# Mutating a minibinder against a histidine kinase

The target is a histidine kinase from Eubacteriales, possibly a single domain of it.

Target sequence: MKLRRFDEVTQMFVVNAAQMAYLENAPKTQMMLQMFCELLRYFYKGDTQVLLSKELEALRNYIDIQKIRYGNRFDITYLNCSGFEDININHLSVIDFVDHILNNALVQYEGIIALTVEIKDTNGIFLRVILKKDMKKEEFSRPLAEMGDVNV

Starting binder sequence: MDRFLKLLFMLIDAFKKVYKEDGGNQKFAKFFAAFLEQLLDEADDDDIDLESLFKKYQESFNEVIKEKKN

Predicted starting complex, target first:
């Protein structure tokens, strides 16, 4: 079987399971499955470019599910992460960057970690992630969008 | 492939947590176990690593179900 069939089976299951969770009065399960369904559909979009606003919405779903898995192992704060309905970025570039930082931190440290995810929109569009662990602070940054309009 | 496996592991882990918080509904546990069985049945022989990983997660999930019956 091809990988594409596995994602199709998973999407069908998650849709059906969310409806069943509603009928069986399992509200936390229903909410988790709804968030996961939206995340699956986003991950398997065919587009190579997406709106930053849509990527940030998907990031919140991704992080909310990770909060279910890890509980109080980490906290997250979002700064300047609303809007951007007219900015195109590479699909999954924000989620993959945050996922890499979060997973490395969770493997390397057993204590509580804190993430701050910030969009910097001065002189281009940049993703900034601040990781705090124990008493230490690390910053990570990457560009998300090409330089502004080149009209001269 | 690696991204699909990460998503599947994330789903399984998150489900195990919310399943307990919602009172351990056995109908859902059986439904989820059937889903994992379907994925195993669709695994290709070329994907031996996938099959062994799915079986490992299925066994872990079944252990959660057995604990509820105590």
């Amino acid at each position: 079987m091809k990988l594409r069939r596995f994602d199709e089976v998973t999407q069908m299951f998650v849709v059906n399971a969310a409806q069943m969770a509603y009928l069986e009065n399992a509200p936390k399960t229903q909410m988790m499955l709804q968030m996961f369904c939206e995340l699956l559909r986003y991950f398997y979009k065919g587009d190579t470019q997406v709106l930053l606003s849509k990527e940030l919405e998907a990031l919140r779903n991704y992080i909310d599910i990770q909060k279910i898995r890890y509980g109080n192992r980490f906290d997250i704060t979002y700064l300047n992460c609303s809007g951007f309905e007219d900015i195109n970025i590479n699909h999954l570039s924000v989620i993959d960057f945050v996922d890499h930082i979060l997973n490395n931190a969770l493997v390397q440290y057993e204590g509580i970690i804190a993430l701050t995810v910030e969009i910097k929109d001065t002189n281009g569009i940049f993703l900034r992630v601040i990781l705090k662990k124990d008493m230490k602070k690390e910053e990570f940054s990457r560009p998300l969008a090409e330089m502004g309009d080149v009209n001269v | 492939m690696d991204r699909f496996l990460k998503l599947l592991f994330m789903l399984i882990d998150a489900f195990k947590k919310v399943y307990k918080e919602d009172g351990g509904n056995q109908k859902f546990a059986k439904f989820f176990a059937a889903f994992l069985e379907q994925l195993l049945d669709e695994a290709d022989d070329d994907d031996i690593d996938l099959e062994s990983l799915f079986k490992k997660y299925q066994e872990s999930f079944n252990e959660v179900i057995k604990e509820k019956k105590n």

Nothing here is measured in a lab: every structure and every effect comes from computer prediction.

## Helix 2 and the start of helix 1

Round 1. Binder F28, in helix 2, rests against the target's A17, M20, A21 and E24. What follows from mutating F to H at position 28?

Prediction: Binding is unchanged, so the starting design remains the baseline, the best design so far. Histidine keeps only the M20 contact, suggesting that the others add little.

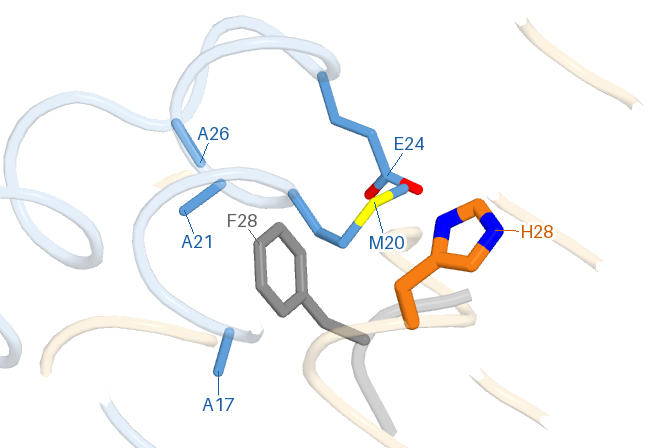
F to H at position 28 near target A17, M20, A21 and E24, with the old side chain gray, the new one orange and target residues blue. Here and below, any dashes link polar atoms that lie close in one sampled model; the text follows the consensus of the predictions, so the two can differ.

Round 2. Binder F4, in helix 1, lies against target L3, F6, D7 and Y44. What does F to G at position 4 do?

Prediction: Predicted affinity holds steady, and the baseline stays. Glycine only grazes target F6 and Y44, so the ring seems dispensable despite its many neighbours.

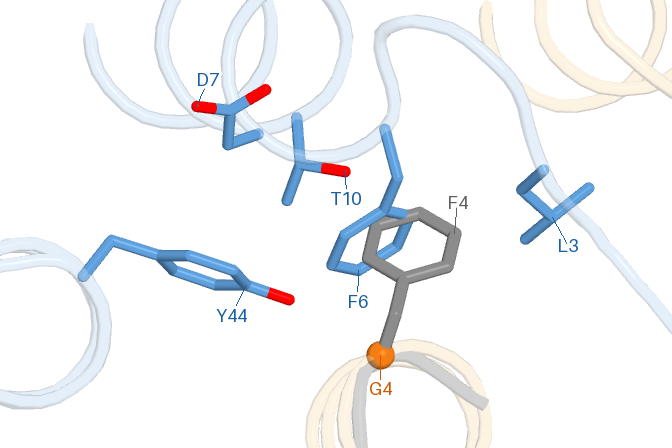
F to G at position 4, with target L3, F6, D7 and Y44.

Round 3. Binder K27, in helix 2, forms a salt bridge with target E24. How does K to R at position 27 fare?

Prediction: Predicted binding is unchanged, and the mutation is not kept. Arginine carries the same charge and makes the same bridge.

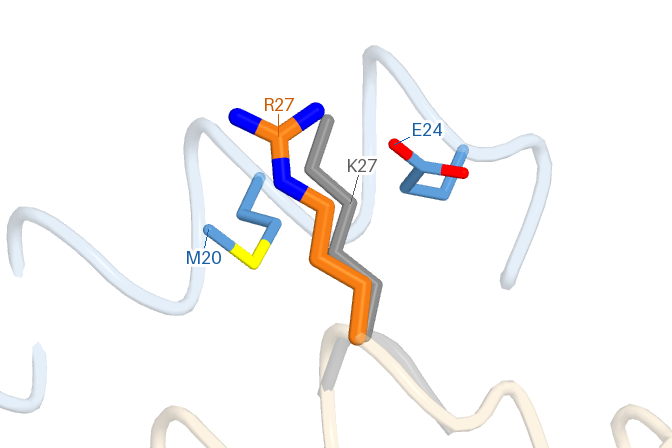
K to R at position 27, beside target M20 and E24.

## The second half of helix 1

Round 4. Binder A14 touches target M32 and I68. Binder D22 meets target A26 and K28, and hydrogen-bonds to T29 and the backbone of K28 and T29. What happens with A to D at position 14 plus D to Q at position 22?

Prediction: The pair is predicted to impair binding and is dropped. Q22 preserves the hydrogen bonds. D14 bridges to target R69 but leaves M32, while binder M10 loses target Y62, I65 and R69. A charge among nonpolar residues may be the cost, though the two effects cannot be separated.

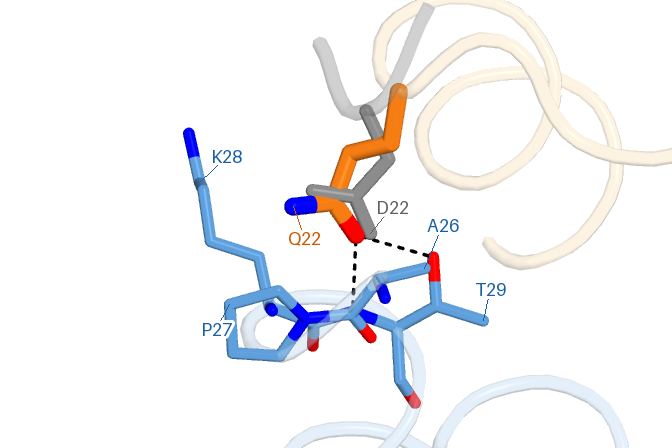
D to Q at position 22, with target A26, K28 and T29.

Round 5. Binder V18 nestles among target K28, T29, M32 and I68. What is the effect of V to A at position 18?

Prediction: Predicted affinity stays level, as does the baseline. Alanine touches only target T29, adding a backbone hydrogen bond to it, so valine's bulk appears optional.

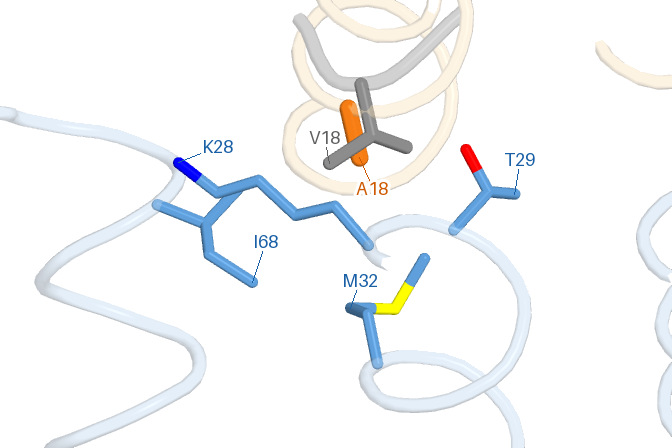
V to A at position 18, among target K28, T29, M32 and I68.

Round 6. Binder A14 sits against target M32 and I68. What comes of A to L at position 14 alone?

Prediction: Leucine is predicted to diminish binding and is not kept. It additionally reaches target F36, I65 and R69, but binder M10, L11 and V18 lose target Q66, M32 and I68, respectively. The larger side chain probably crowds a tight space.

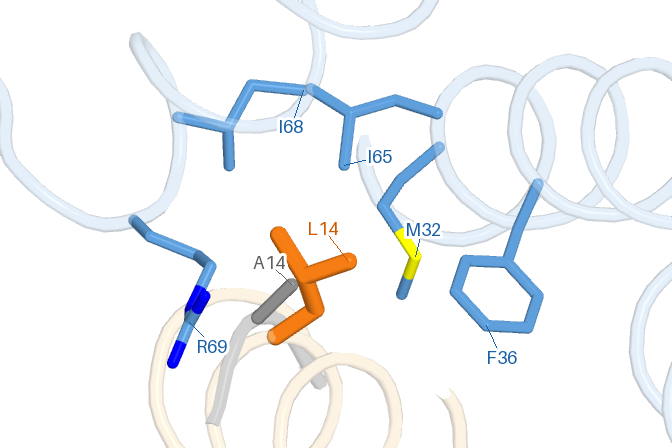
A to L at position 14, with target M32, F36, I65, I68 and R69.

## The N-terminus and helix 2

Round 7. Binder M1, in the opening loop, touches target L3. Does M to R at position 1 matter?

Prediction: Predicted binding is unchanged, and the baseline stands. Arginine also leans on target L3, its charge presumably accommodated by water at the chain's end.

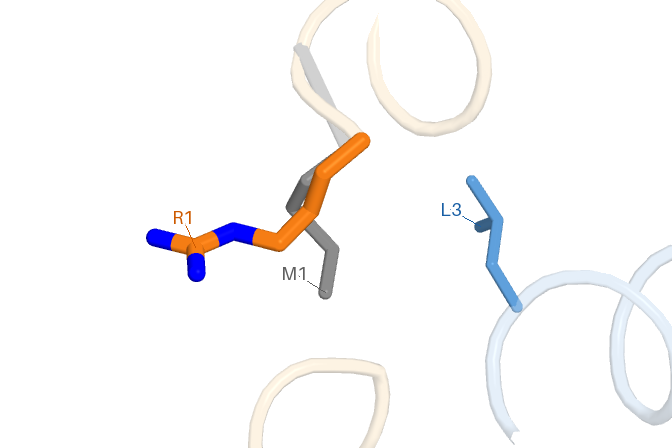
M to R at position 1, beside target L3.

Round 8. Binder K27 pairs with the negative charge of target E24. What about K to N at position 27?

Prediction: No change in binding is predicted, and lysine stays. Neutral asparagine hardly reaches E24, so this salt bridge likely contributes little.

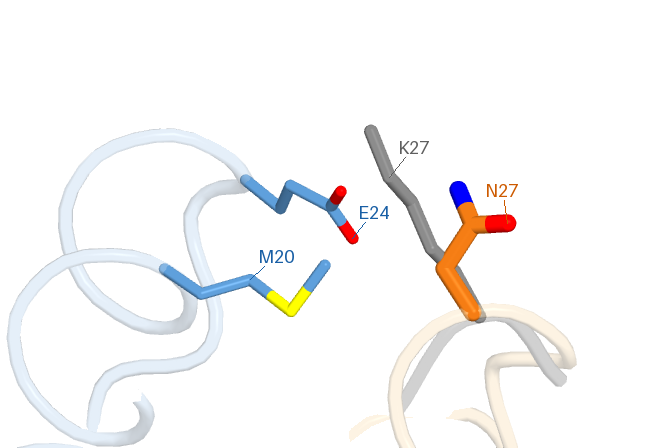
K to N at position 27, near target M20 and E24.

Round 9. Binder F28 contacts target A17, M20, A21 and E24. How does F to L at position 28 turn out?

Prediction: Leucine is predicted to boost binding greatly, and this design becomes the baseline. L28 touches target M20, A21 and T29, while binder L11 gains target F13 and binder N25 hydrogen-bonds to target E24. A branched nonpolar side chain may let the helices settle better than either the phenylalanine or the histidine ring does.

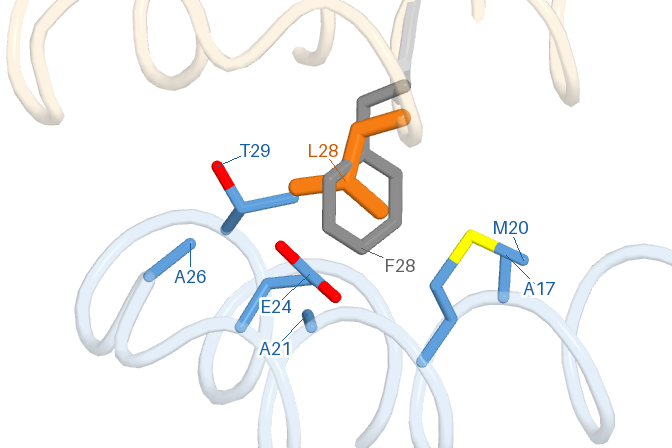
F to L at position 28, with target A17, M20, A21, E24 and T29.

## Along helix 1

Round 10. Binder D13 lies against target R69 and forms a salt bridge with it, while binder A14 touches target M32. What results from D to E at position 13 with A to L at position 14?

Prediction: Predicted affinity falls sharply, and neither mutation is kept. E13 retains the bridge. L14 again spreads across target M32, F36, I65, I68 and R69, and binder L11 again loses M32. Crowding would fit round 6, but E13 may share the blame.

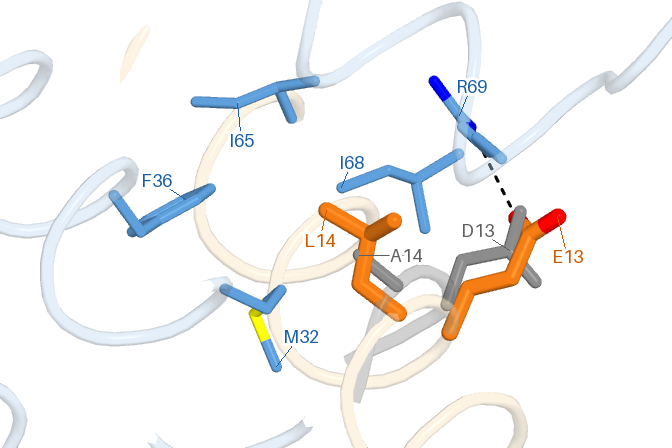
D to E at position 13 and A to L at position 14, with target M32, F36, I65, I68 and R69.

Round 11. Binder K17 hydrogen-bonds to the backbone of target R69. Binder V18 touches target K28, T29, M32 and I68, with a backbone hydrogen bond to T29. What do K to L at position 17 and V to Q at position 18 do together?

Prediction: Predicted binding is greatly reduced, so the baseline holds. L17 rests on target I68 and R69 without the hydrogen bond, and Q18 loses M32. Either the missing bond or a longer polar side chain at position 18 could be responsible.

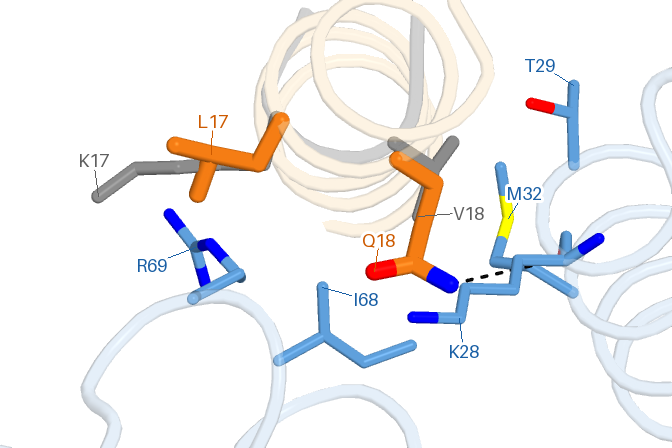
K to L at position 17 and V to Q at position 18, with target K28, T29, M32, I68 and R69.

Round 12. Binder D22 sits by target A26 and hydrogen-bonds to T29 and the backbone of K28 and T29. What follows D to I at position 22?

Prediction: Isoleucine is predicted to impair binding severely and is discarded. It only brushes target A26 and T29, and the hydrogen bonds vanish. Aspartate probably caps the start of a target helix by accepting bonds from its backbone NH groups, which a hydrocarbon side chain cannot do.

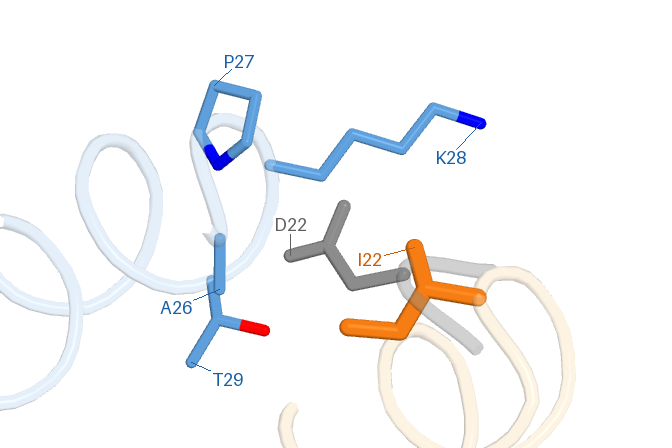
D to I at position 22, beside target A26, K28 and T29.

Round 13. Binder F4 now touches target L3 and F6. How does F to V at position 4 compare?

Prediction: Predicted affinity is about the same, and the baseline stays. Valine keeps only target F6. As with glycine, losing the ring seems to cost little.

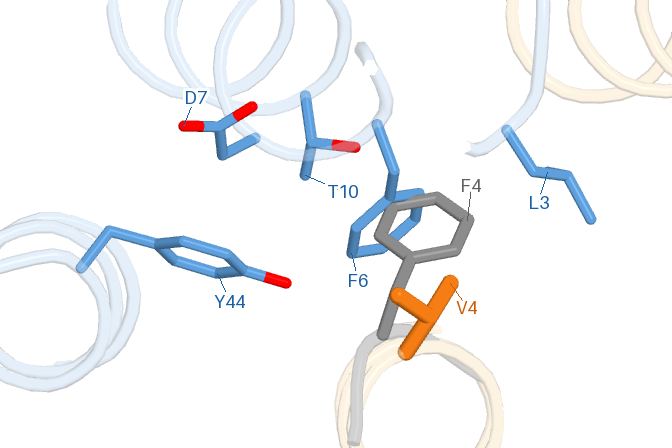
F to V at position 4, near target L3 and F6.

Round 14. Binder R3 lies along target F43 and L92 and forms a salt bridge with D96. What does R to D at position 3 bring?

Prediction: Predicted binding is unchanged, and arginine stays. Aspartate keeps F43 but puts a negative charge near target D96. The contacts do not explain why this is tolerated.

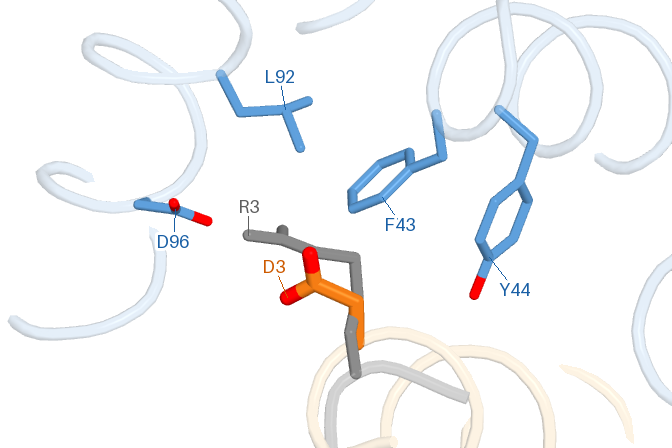
R to D at position 3, with target F43, L92 and D96.

## Across the three helices

Round 15. Binder F32, in helix 2, touches target F13, while binder E51, in helix 3, has no consistent target partner. What happens with F to Q at position 32 and E to D at position 51?

Prediction: The pair is predicted to improve binding, and both mutations join the baseline. Q32 keeps target F13 and adds M20, while D51 forms a salt bridge with target R5. Either the flexible glutamine's reach or the new charge pair could help, but neither is tested alone.

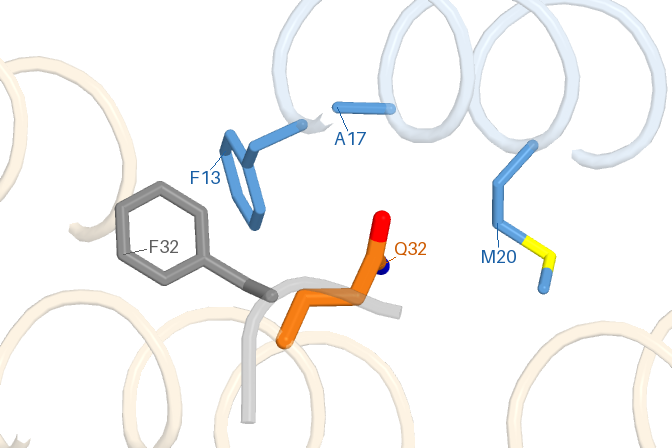
F to Q at position 32, with target F13, A17 and M20.

Round 16. In helix 1, binder M10 sits among target F36, Y62, I65, Q66 and R69. Binder V18 touches target K28, T29 and M32, with a backbone hydrogen bond to T29. What comes of M to D at position 10 with V to H at position 18?

Prediction: Predicted affinity falls steeply, and both are dropped. D10 hydrogen-bonds to target Q66 and bridges to R69 but abandons F36, Y62 and I65. H18 gains target I68 and loses the backbone bond. Polar contacts may be a poor exchange for methionine's nonpolar packing, though histidine could also contribute.

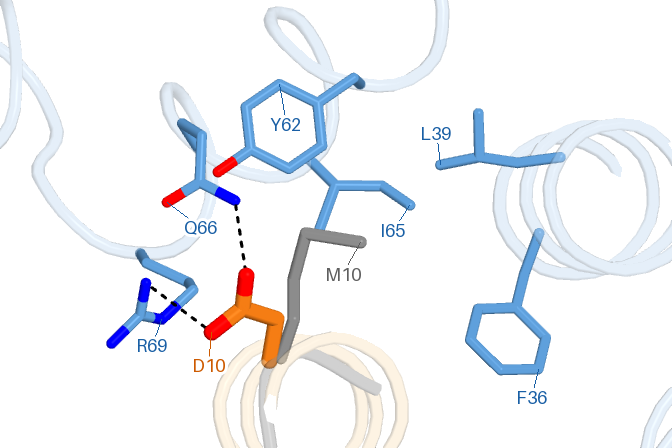
M to D at position 10, with target F36, Y62, I65, Q66 and R69.

## What the target wants

The best design comes from round 15 and is predicted to bind far better than the start. It carries F to L at position 28, F to Q at position 32 and E to D at position 51.

Final binder sequence: MDRFLKLLFMLIDAFKKVYKEDGGNQKLAKFQAAFLEQLLDEADDDDIDLDSLFKKYQESFNEVIKEKKN

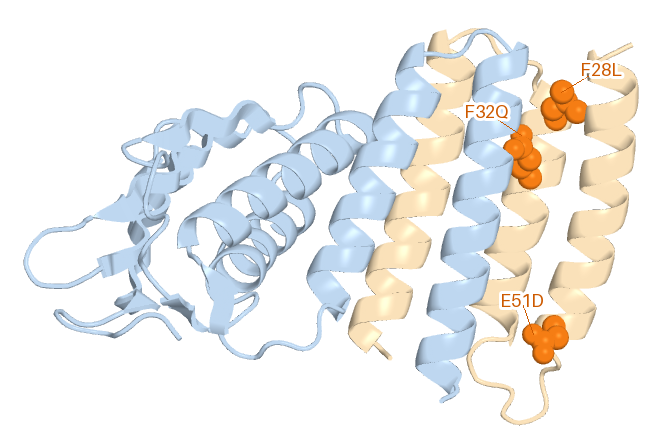
The final complex, with the target pale blue, the binder pale orange and side chains that differ from the start as orange spheres.

The predictions favor a nonpolar face on binder helix 1, with L7, M10, L11 and F15 covering the target patch around M32 and F36. Of these, only M10 is mutated, and never alone. Position 14 does best small, as alanine. Position 22 appears to need a hydrogen-bond acceptor for the backbone of target K28 and T29. Position 18 accepts valine or alanine, and K17, bonded to the backbone of target R69, is worth keeping.

In helix 2, the predictions favor leucine at position 28 over either ring tried. Q32, against target F13 and M20, and helix 3's D51, opposite target R5, are supported only as a pair. Binder positions 1, 3, 4 and 27 tolerate every substitution tried.

The predictions argue against bulk at position 14 and a nonpolar residue at position 22. Less certainly, since these come in pairs, they disfavor aspartate at positions 10 and 14 and larger polar residues at position 18.